The nanobody in this design covers a surface made mostly of loops on a cytochrome c domain-containing protein from a Halothiobacillaceae bacterium. One loop offers a methionine and a proline, while another mixes hydrophobic side chains with exposed backbone that can accept hydrogen bonds. Every structure and every change in binding described here is computed rather than measured.

The target sequence: MIKQIQTVFVMSLIGLFLNGMAYAADPGNGGQVYSRHCTTCHGDGGRGTMPGVPDFTRGQGLFKPNSDLISIIEQGKQIMPAYQGILSRGEMDDVVAYIRSMY

The starting nanobody: QVQLVESGGGLVQAGGSLRLSCAASGRTSGISRMGWFRQAPGKEREFVAAIKWSDGSTYYADSVKGRFTISRDNAKNTVYLQMNSLKPEDTAVYYCAAGSGETYGGKSQYKVYWGQGTQVTVSS

This is the structural model for those sequences.
């Protein structure tokens, strides 16, 4: 009885710990995604390299929920291409975290 | 890999109209978006209008909404900018842009190509 209670308690703690880790974006991986897909237009430092591209270091375009930023990445906007089917949702979450760290 | 040739610029009186054309040639199969930017003397190049190739969705700068219309000819890889109710403030060099997805070494990259520009002058 005590051993079974301890086993359930430990498995519950592990489950809670894993759930918490599953929700965290990884801005390190986001930097890798950004360097491969975004720098040509957005610049290595996020300042933009072409007209109409926001300066992320000044927070341009970032005053909105993560879901709105993900939608822009998924669908594209103006001359920016759609990344749905190219980047995974996890990669999009990671690159958004990276971009927000530039402000 | 993609060449863009603009035409249709010129001198027009305020209130007048012009139609710009931009024909894409070369490796055009990766083009997903085309559009127009402009640069007035002493100012930065700014976005004007764009069209999404797959479904025809359009985007406009606030300063041109209701006056300018972007369209495409699917058969010719050509975009048009119909500019109505022109103002002296619309005076600029107009540049065509094309965004193209390109594959190299099994990896996709996105490039933006630019035309040489066409001058639009609106006299008061």
């Amino acid at each position: 009885m005590i051993k079974q209670i301890q086993t359930v308690f430990v498995m519950s703690l592990i489950g809670l710990f894993l759930n918490g880790m599953a929700y965290a974006a990884d801005p390190g991986n986001g930097g890798q995604v950004y360097s491969r897909h975004c720098t040509t237009c957005h610049g290595d430092g996020g300042r933009g390299t072409m007209p109409g591209v926001p300066d992320f270091t000044r927070g341009q375009g970032l005053f909105k929920p993560n879901s709105d930023l993900i939608s822009i990445i998924e669908q594209g906007k103006q001359i920016m291409p759609a990344y749905q089917g190219i980047l995974s949702r996890g990669e999009m979450d990671d690159v958004v975290a990276y971009i927000r760290s530039m402000y | 890999q993609v060449q863009l040739v603009e035409s249709g610029g010129g001198l027009v009186q305020a209130g007048g109209s012009l139609r710009l054309s931009c024909a894409a040639s070369g490796r055009t199969s990766g083009i997903s978006r085309m559009g127009w930017f402009r640069q007035a003397p002493g100012k930065e190049r700014e976005f004007v209008a764009a069209i999404k190739w797959s479904d025809g969705s359009t985007y406009y700068a606030d300063s041109v909404k209701g006056r300018f219309t972007i369209s495409r000819d699917n058969a010719k890889n050509t975009v048009y900018l119909q500019m109505n109710s022109l103002k002296p403030e619309d005076t600029a060099v107009y540049y065509c842009a094309a965004g193209s997805g390109e594959t190299y070494g099994g990896k996709s990259q996105y490039k933006v190509y630019w035309g040489q520009g066409t001058q639009v002058t609106v006299s008061s």

Residues are numbered sequentially along each chain, not by an antibody scheme. At the start, the binder's CDR1 loop uses Arg33 to hydrogen-bond to the backbone of target Gln75, Gln78 and Met80. Its framework and other loops, CDR2 and CDR3, surround target Met50, Pro51, Gln78 and Pro81. Each trial makes one or more substitutions in the binder and is compared with the running best.

## Trial 1: Ser108Ala

What does Ser108Ala do to a CDR3 serine that only grazes target His37? Computed binding stays about level, and the serine is kept. The alanine finds no lasting contact, suggesting that little depends on this side chain.

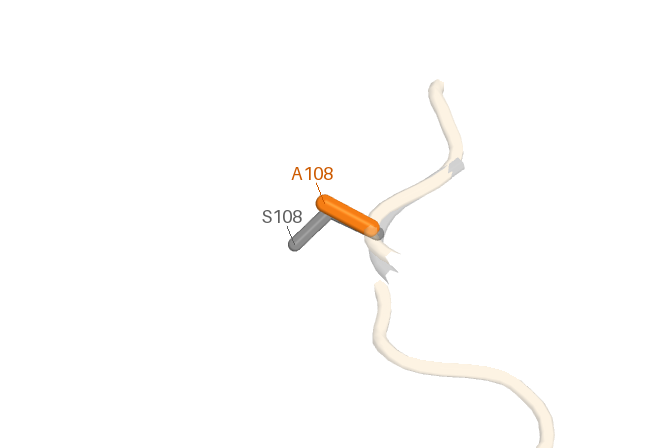
Ser108Ala, with the old side chain in gray and the new in orange; target residues, blue in the close-ups, are too distant to be drawn here. Dashes in these pictures mark polar contacts in a single prediction; the text follows the consensus of the predictions, so the two can differ.

## Trial 2: Gln109Leu

Does Gln109Leu matter at a CDR3 position with no steady hold on the target? The prediction hardly moves, so the starting design stands. Leucine makes no regular contact either.

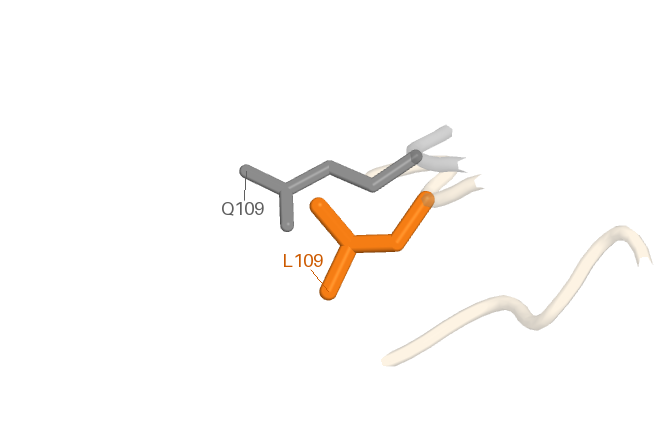
Gln109Leu, with no target residue near enough to draw.

## Trial 3: Gly99Ile

What happens when Gly99Ile adds a branched side chain where CDR3 just brushes target Ile79? Computed binding goes up, giving a new running best.

Ile99 nestles against target Met50, Ile79 and Pro81, probably filling a hydrophobic gap between the target's loops. The binder's Ala50 now reaches target Ile79 too. Its Tyr110 trades a hydrogen bond to the backbone of target Ile79 for one to that of Ala82, and leans on target Tyr83.

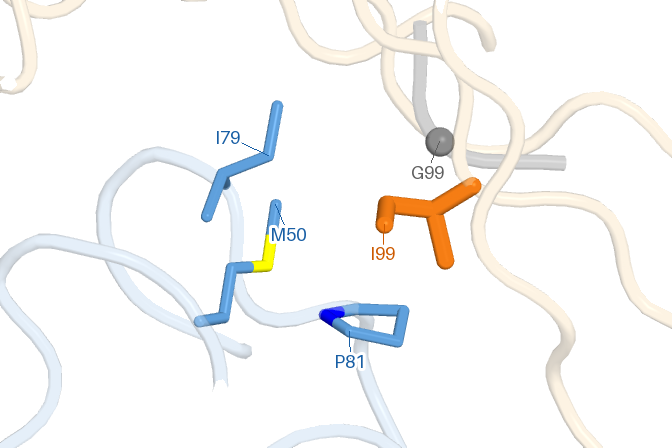
Gly99Ile with target Met50, Ile79 and Pro81.

## Trial 4: Arg33Gln

The binder's Arg33 bonds to the target backbone and lies across Gly76, Ile79, Met80 and Pro81 there. How does Arg33Gln fare? It brings a large predicted loss and is dropped. The binder can no longer be placed reliably, perhaps because a smaller polar side chain covers too little of this loop.

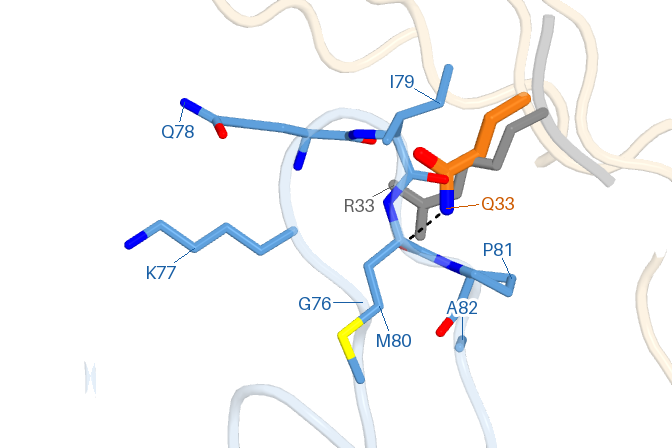
Arg33Gln with the target stretch from Gly76 to Ala82.

## Trial 5: Ser108Ala

With Ile99 in place, the binder's Ser108 rests against target Ile86. What does Ser108Ala do in this setting? Predicted binding is essentially unchanged, and serine stays. Alanine only skims target His37 and Ile86, so the serine's contact seems to be worth little.

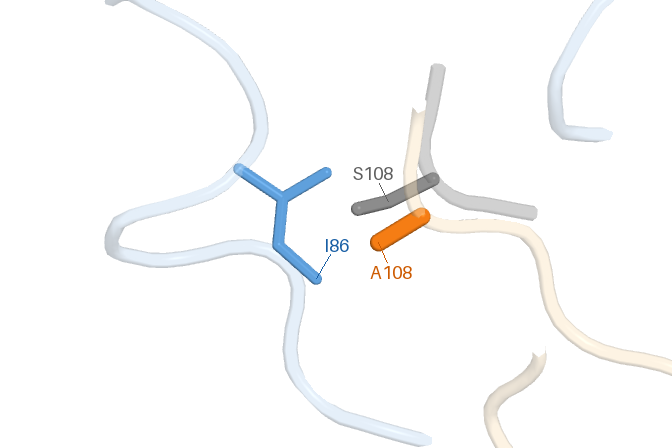
Ser108Ala with target Ile86.

## Trial 6: Gly101Leu

What comes of Gly101Leu, at a CDR3 glycine with no regular target contact? The result is a predicted gain, and Leu101 joins Ile99 in the running best. The leucine reaches target Ile86, likely extending the buried hydrophobic surface to a spot that glycine cannot cover.

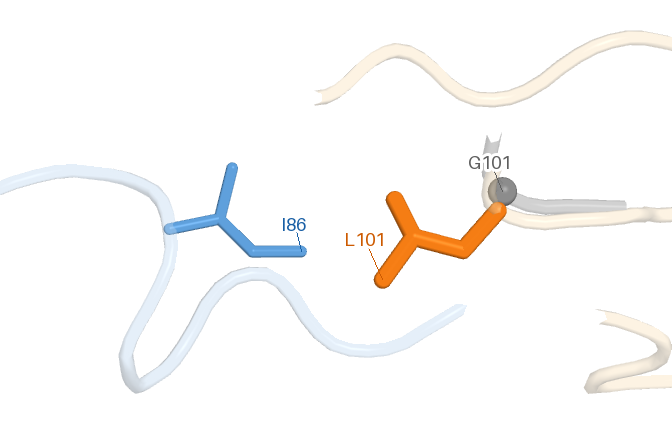
Gly101Leu with target Ile86.

## Trial 7: Ser32Tyr

In CDR1, Ser32 makes glancing contact with target Pro81. What is the effect of Ser32Tyr? Computed binding goes down sharply, and the substitution is discarded. No dependable bound arrangement emerges. Aromatic rings often stack well on proline, but this one may be too bulky for the space.

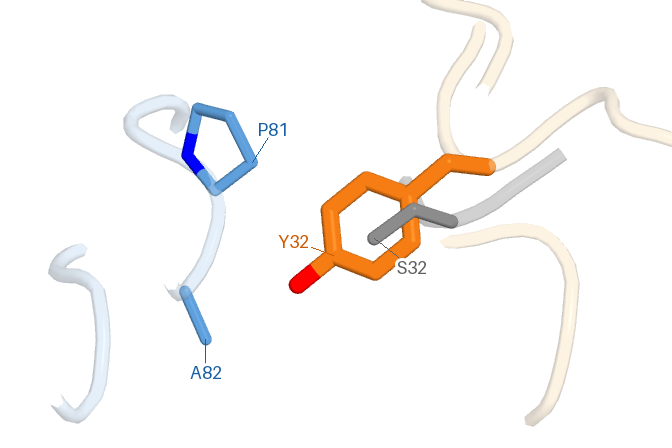
Ser32Tyr with target Pro81 and Ala82.

## Trial 8: Arg33Gln + Tyr110Asp

The binder's Arg33 grips the target loop, while its Tyr110 covers target Pro81, Ala82, Tyr83 and Ile86. What does Arg33Gln + Tyr110Asp do? The predicted loss is large, and the pair is set aside.

Gln33 keeps only a hydrogen bond to the backbone of target Gln78 and contact with Ile79. Asp110 hydrogen-bonds to target His37 and Tyr83, and its backbone bonds to that of target Arg36. Arg33Gln alone already causes a large loss, so this trial says little about the aspartate.

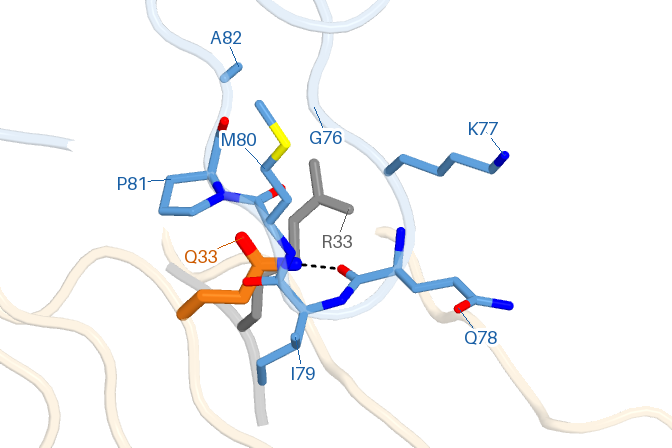
Arg33Gln with target residues Gly76 through Ala82.

## Trial 9: Tyr59Leu + Val112Phe

What follows from Tyr59Leu + Val112Phe, when the tyrosine sits against target Gln78 and the valine against target Thr40 and Met50? Computed binding goes down steeply, and neither is kept. The complex is too uncertain to read. Phenylalanine may crowd its site or leucine may cover less than tyrosine, but the effects cannot be separated.

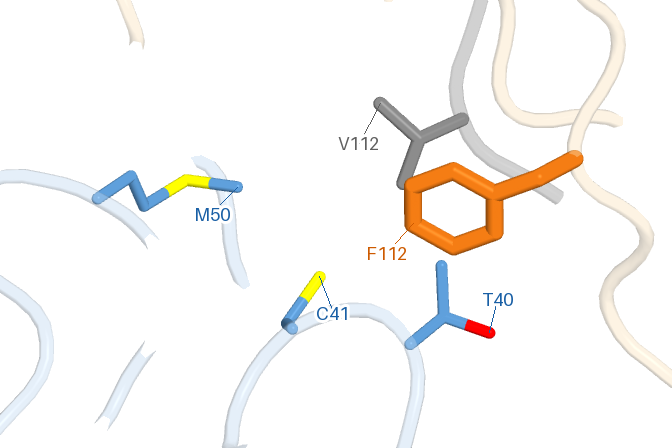
Val112Phe with target Thr40, Cys41 and Met50.

## Trial 10: Ser32Leu

How does Ser32Leu change things at the serine that brushes target Pro81? A large predicted loss leaves the running best as it is.

Leu32 does settle against target Pro81, but CDR3 shifts. The binder's Leu101 leaves target Ile86, and its Tyr110 loses both its contact and its hydrogen bond with target Ala82, gaining a backbone hydrogen bond to target Thr40. One reading is that Leu32 and Tyr110 compete for room around the proline.

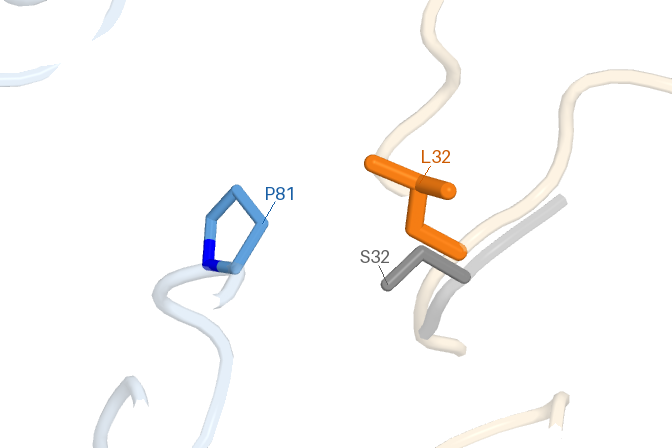
Ser32Leu with target Pro81.

## Trial 11: Ser32Leu + Ser108Ala

What about Ser32Leu + Ser108Ala, replacing serines that lightly touch target Pro81 and target His37 and Ile86, respectively? Computed binding falls far below the running best, so both serines stay. There is no trustworthy placement to inspect, but alanine evidently does not offset the leucine's cost.

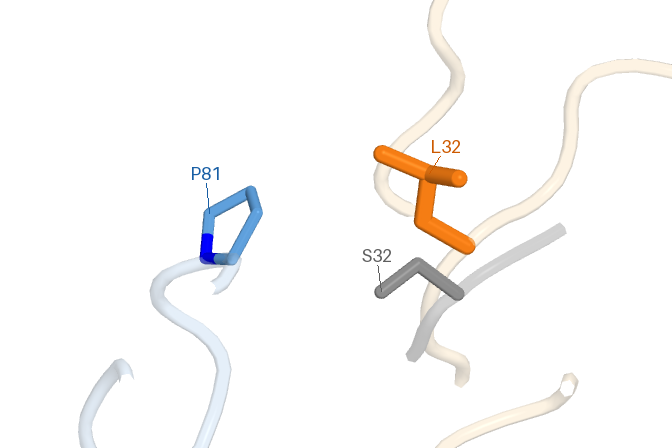
Ser32Leu beside target Pro81.

## Trial 12: Gly35Ser + Tyr110Asn

The binder's Gly35 grazes target Ile79, and its Tyr110 spans target Pro81, Ala82, Tyr83 and Ile86. Where does Gly35Ser + Tyr110Asn lead? It leads to a large predicted loss, and neither is carried forward. With no clear bound structure, crowding by the serine and removal of the ring both remain possible causes.

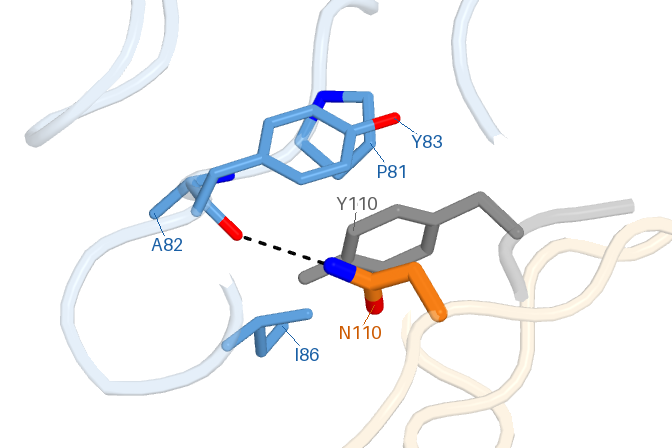
Tyr110Asn with target Pro81, Ala82, Tyr83 and Ile86.

## Trial 13: Ile99Trp

What does Ile99Trp do where isoleucine sits among target Met50, Ile79 and Pro81? Computed binding goes down a long way, and Ile99 is retained. The binder finds no convincing position, plausibly because the rigid indole ring overfills a gap that suits isoleucine.

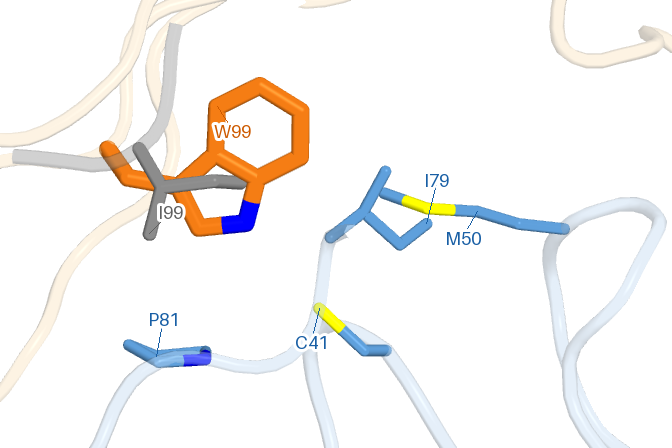
Ile99Trp with target Cys41, Met50, Ile79 and Pro81.

## Trial 14: Leu101Ser

How does the design respond to Leu101Ser, at the leucine resting on target Ile86? There is a predicted loss, so leucine stays. Like the original glycine, serine makes no lasting contact, which supports the idea that this position needs hydrophobic reach.

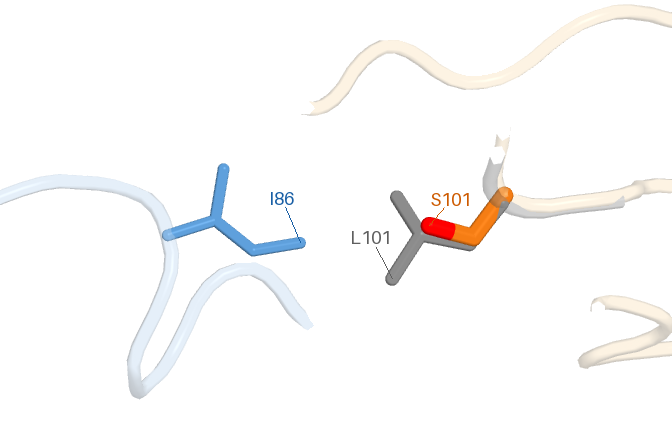
Leu101Ser with target Ile86.

## Trial 15: Arg33Phe

What happens when Arg33Phe replaces the arginine bonded to the backbone of target Gln75, Gln78 and Met80? Computed binding holds about steady, and the running best keeps arginine.

Phe33 lies against target Gln78, Ile79 and Pro81 without those hydrogen bonds. Target Ile79 now meets the binder's Phe47 instead of its Phe37 and Ala50, and the binder's Ile99 loses target Pro81. Since phenylalanine is tolerated and glutamine is not, broad coverage of this loop may matter as much as hydrogen bonding.

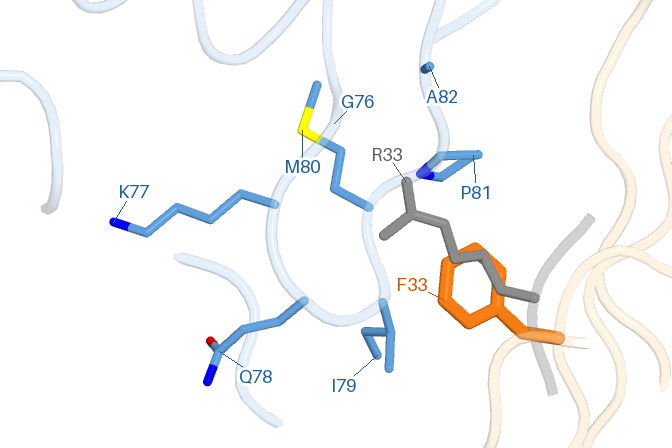
Arg33Phe with the target stretch from Gly76 to Ala82.

## Trial 16: Ser32Leu + Tyr110Asp

The binder's Ser32 skims target Pro81, and its Tyr110 covers that proline along with target Ala82, Tyr83 and Ile86. What does Ser32Leu + Tyr110Asp give? Computed binding goes up, and both substitutions enter the running best.

Leu32 rests on target Pro81. Asp110 hydrogen-bonds to target His37 and Tyr83 and pairs backbone to backbone with target Arg36, which the binder's Gln109 now touches too. Ser32Leu alone is a large predicted loss, so the aspartate changes what leucine can do here. Probably the smaller residue frees room near the proline while tying CDR3 to the target's helix. Tyr110Asp is never tried alone, so the gain belongs to the pair.

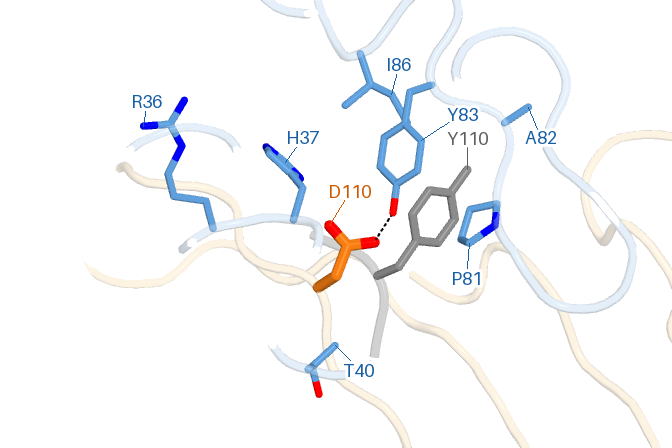
Tyr110Asp with target Arg36, His37, Thr40, Pro81, Ala82, Tyr83 and Ile86.

## Trial 17: Leu32Tyr

With Asp110 in the binder, what does Leu32Tyr do at the contact with target Pro81? It produces a large predicted loss, and leucine is kept. The binding arrangement becomes uncertain, suggesting that tyrosine fits poorly here whether position 110 holds tyrosine or aspartate.

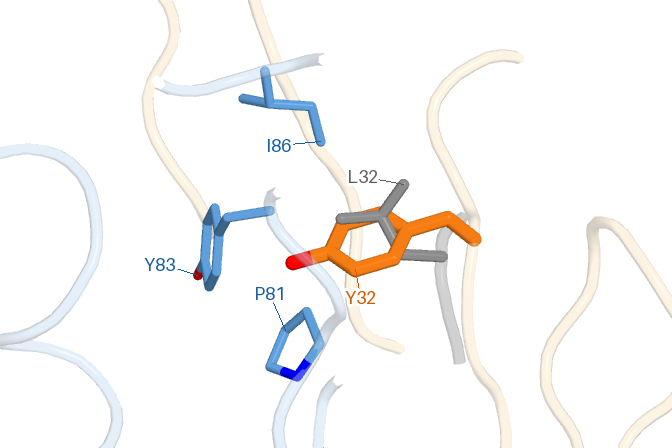
Leu32Tyr with target Pro81, Tyr83 and Ile86.

## Trial 18: Lys107Val

Does Lys107Val make a difference at a CDR3 lysine with no consistent target contact? Predicted binding is much the same, and lysine remains. Valine only brushes target Arg36, apparently too lightly to matter.

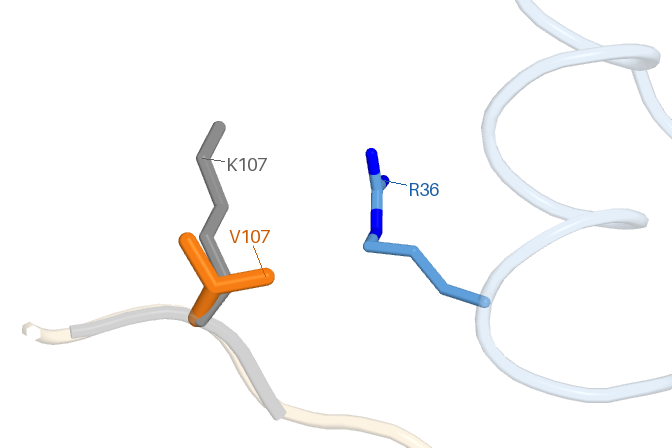
Lys107Val with target Arg36.

## What this target wants

The overall best is the design from trial 16, carrying Ser32Leu + Gly99Ile + Gly101Leu + Tyr110Asp. It shows a large predicted gain over the start, with moderate confidence in the modelled interface.

Its sequence: QVQLVESGGGLVQAGGSLRLSCAASGRTSGILRMGWFRQAPGKEREFVAAIKWSDGSTYYADSVKGRFTISRDNAKNTVYLQMNSLKPEDTAVYYCAAISLETYGGKSQDKVYWGQGTQVTVSS

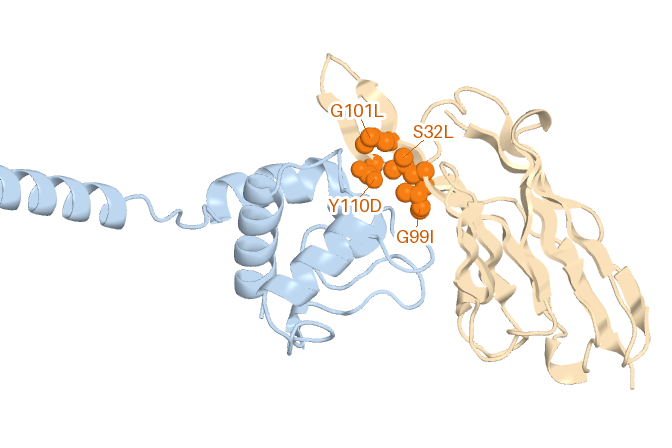
The whole final complex, with the target in pale blue, the binder in pale orange and the side chains that differ from the start as orange spheres.

The predictions favor medium-sized hydrophobic side chains on the target's nonpolar patches: isoleucine at binder position 99 among target Met50, Ile79 and Pro81, and leucine at 101 against target Ile86. Binder position 33 does best with a large residue covering the loop around target Ile79, either arginine with its hydrogen bonds or phenylalanine with its flat ring. Leucine at 32 is favored only alongside aspartate at 110, which supplies polar contacts to target His37 and Tyr83. The binder's Phe37, Arg45, Phe47, Ala50, Tyr59, Val112 and Trp114 complete the modelled interface, mostly around target Met50, Pro51 and Gln78.

In the binder, the predictions disfavor tyrosine at 32, tryptophan at 99, glutamine at 33 and serine at 101, as well as the pairs Tyr59Leu + Val112Phe and Gly35Ser + Tyr110Asn. They are indifferent to the single substitutions tried at 107 to 109. Around target Pro81 in particular, they favor side chains sized to fit both the target and their own neighbors.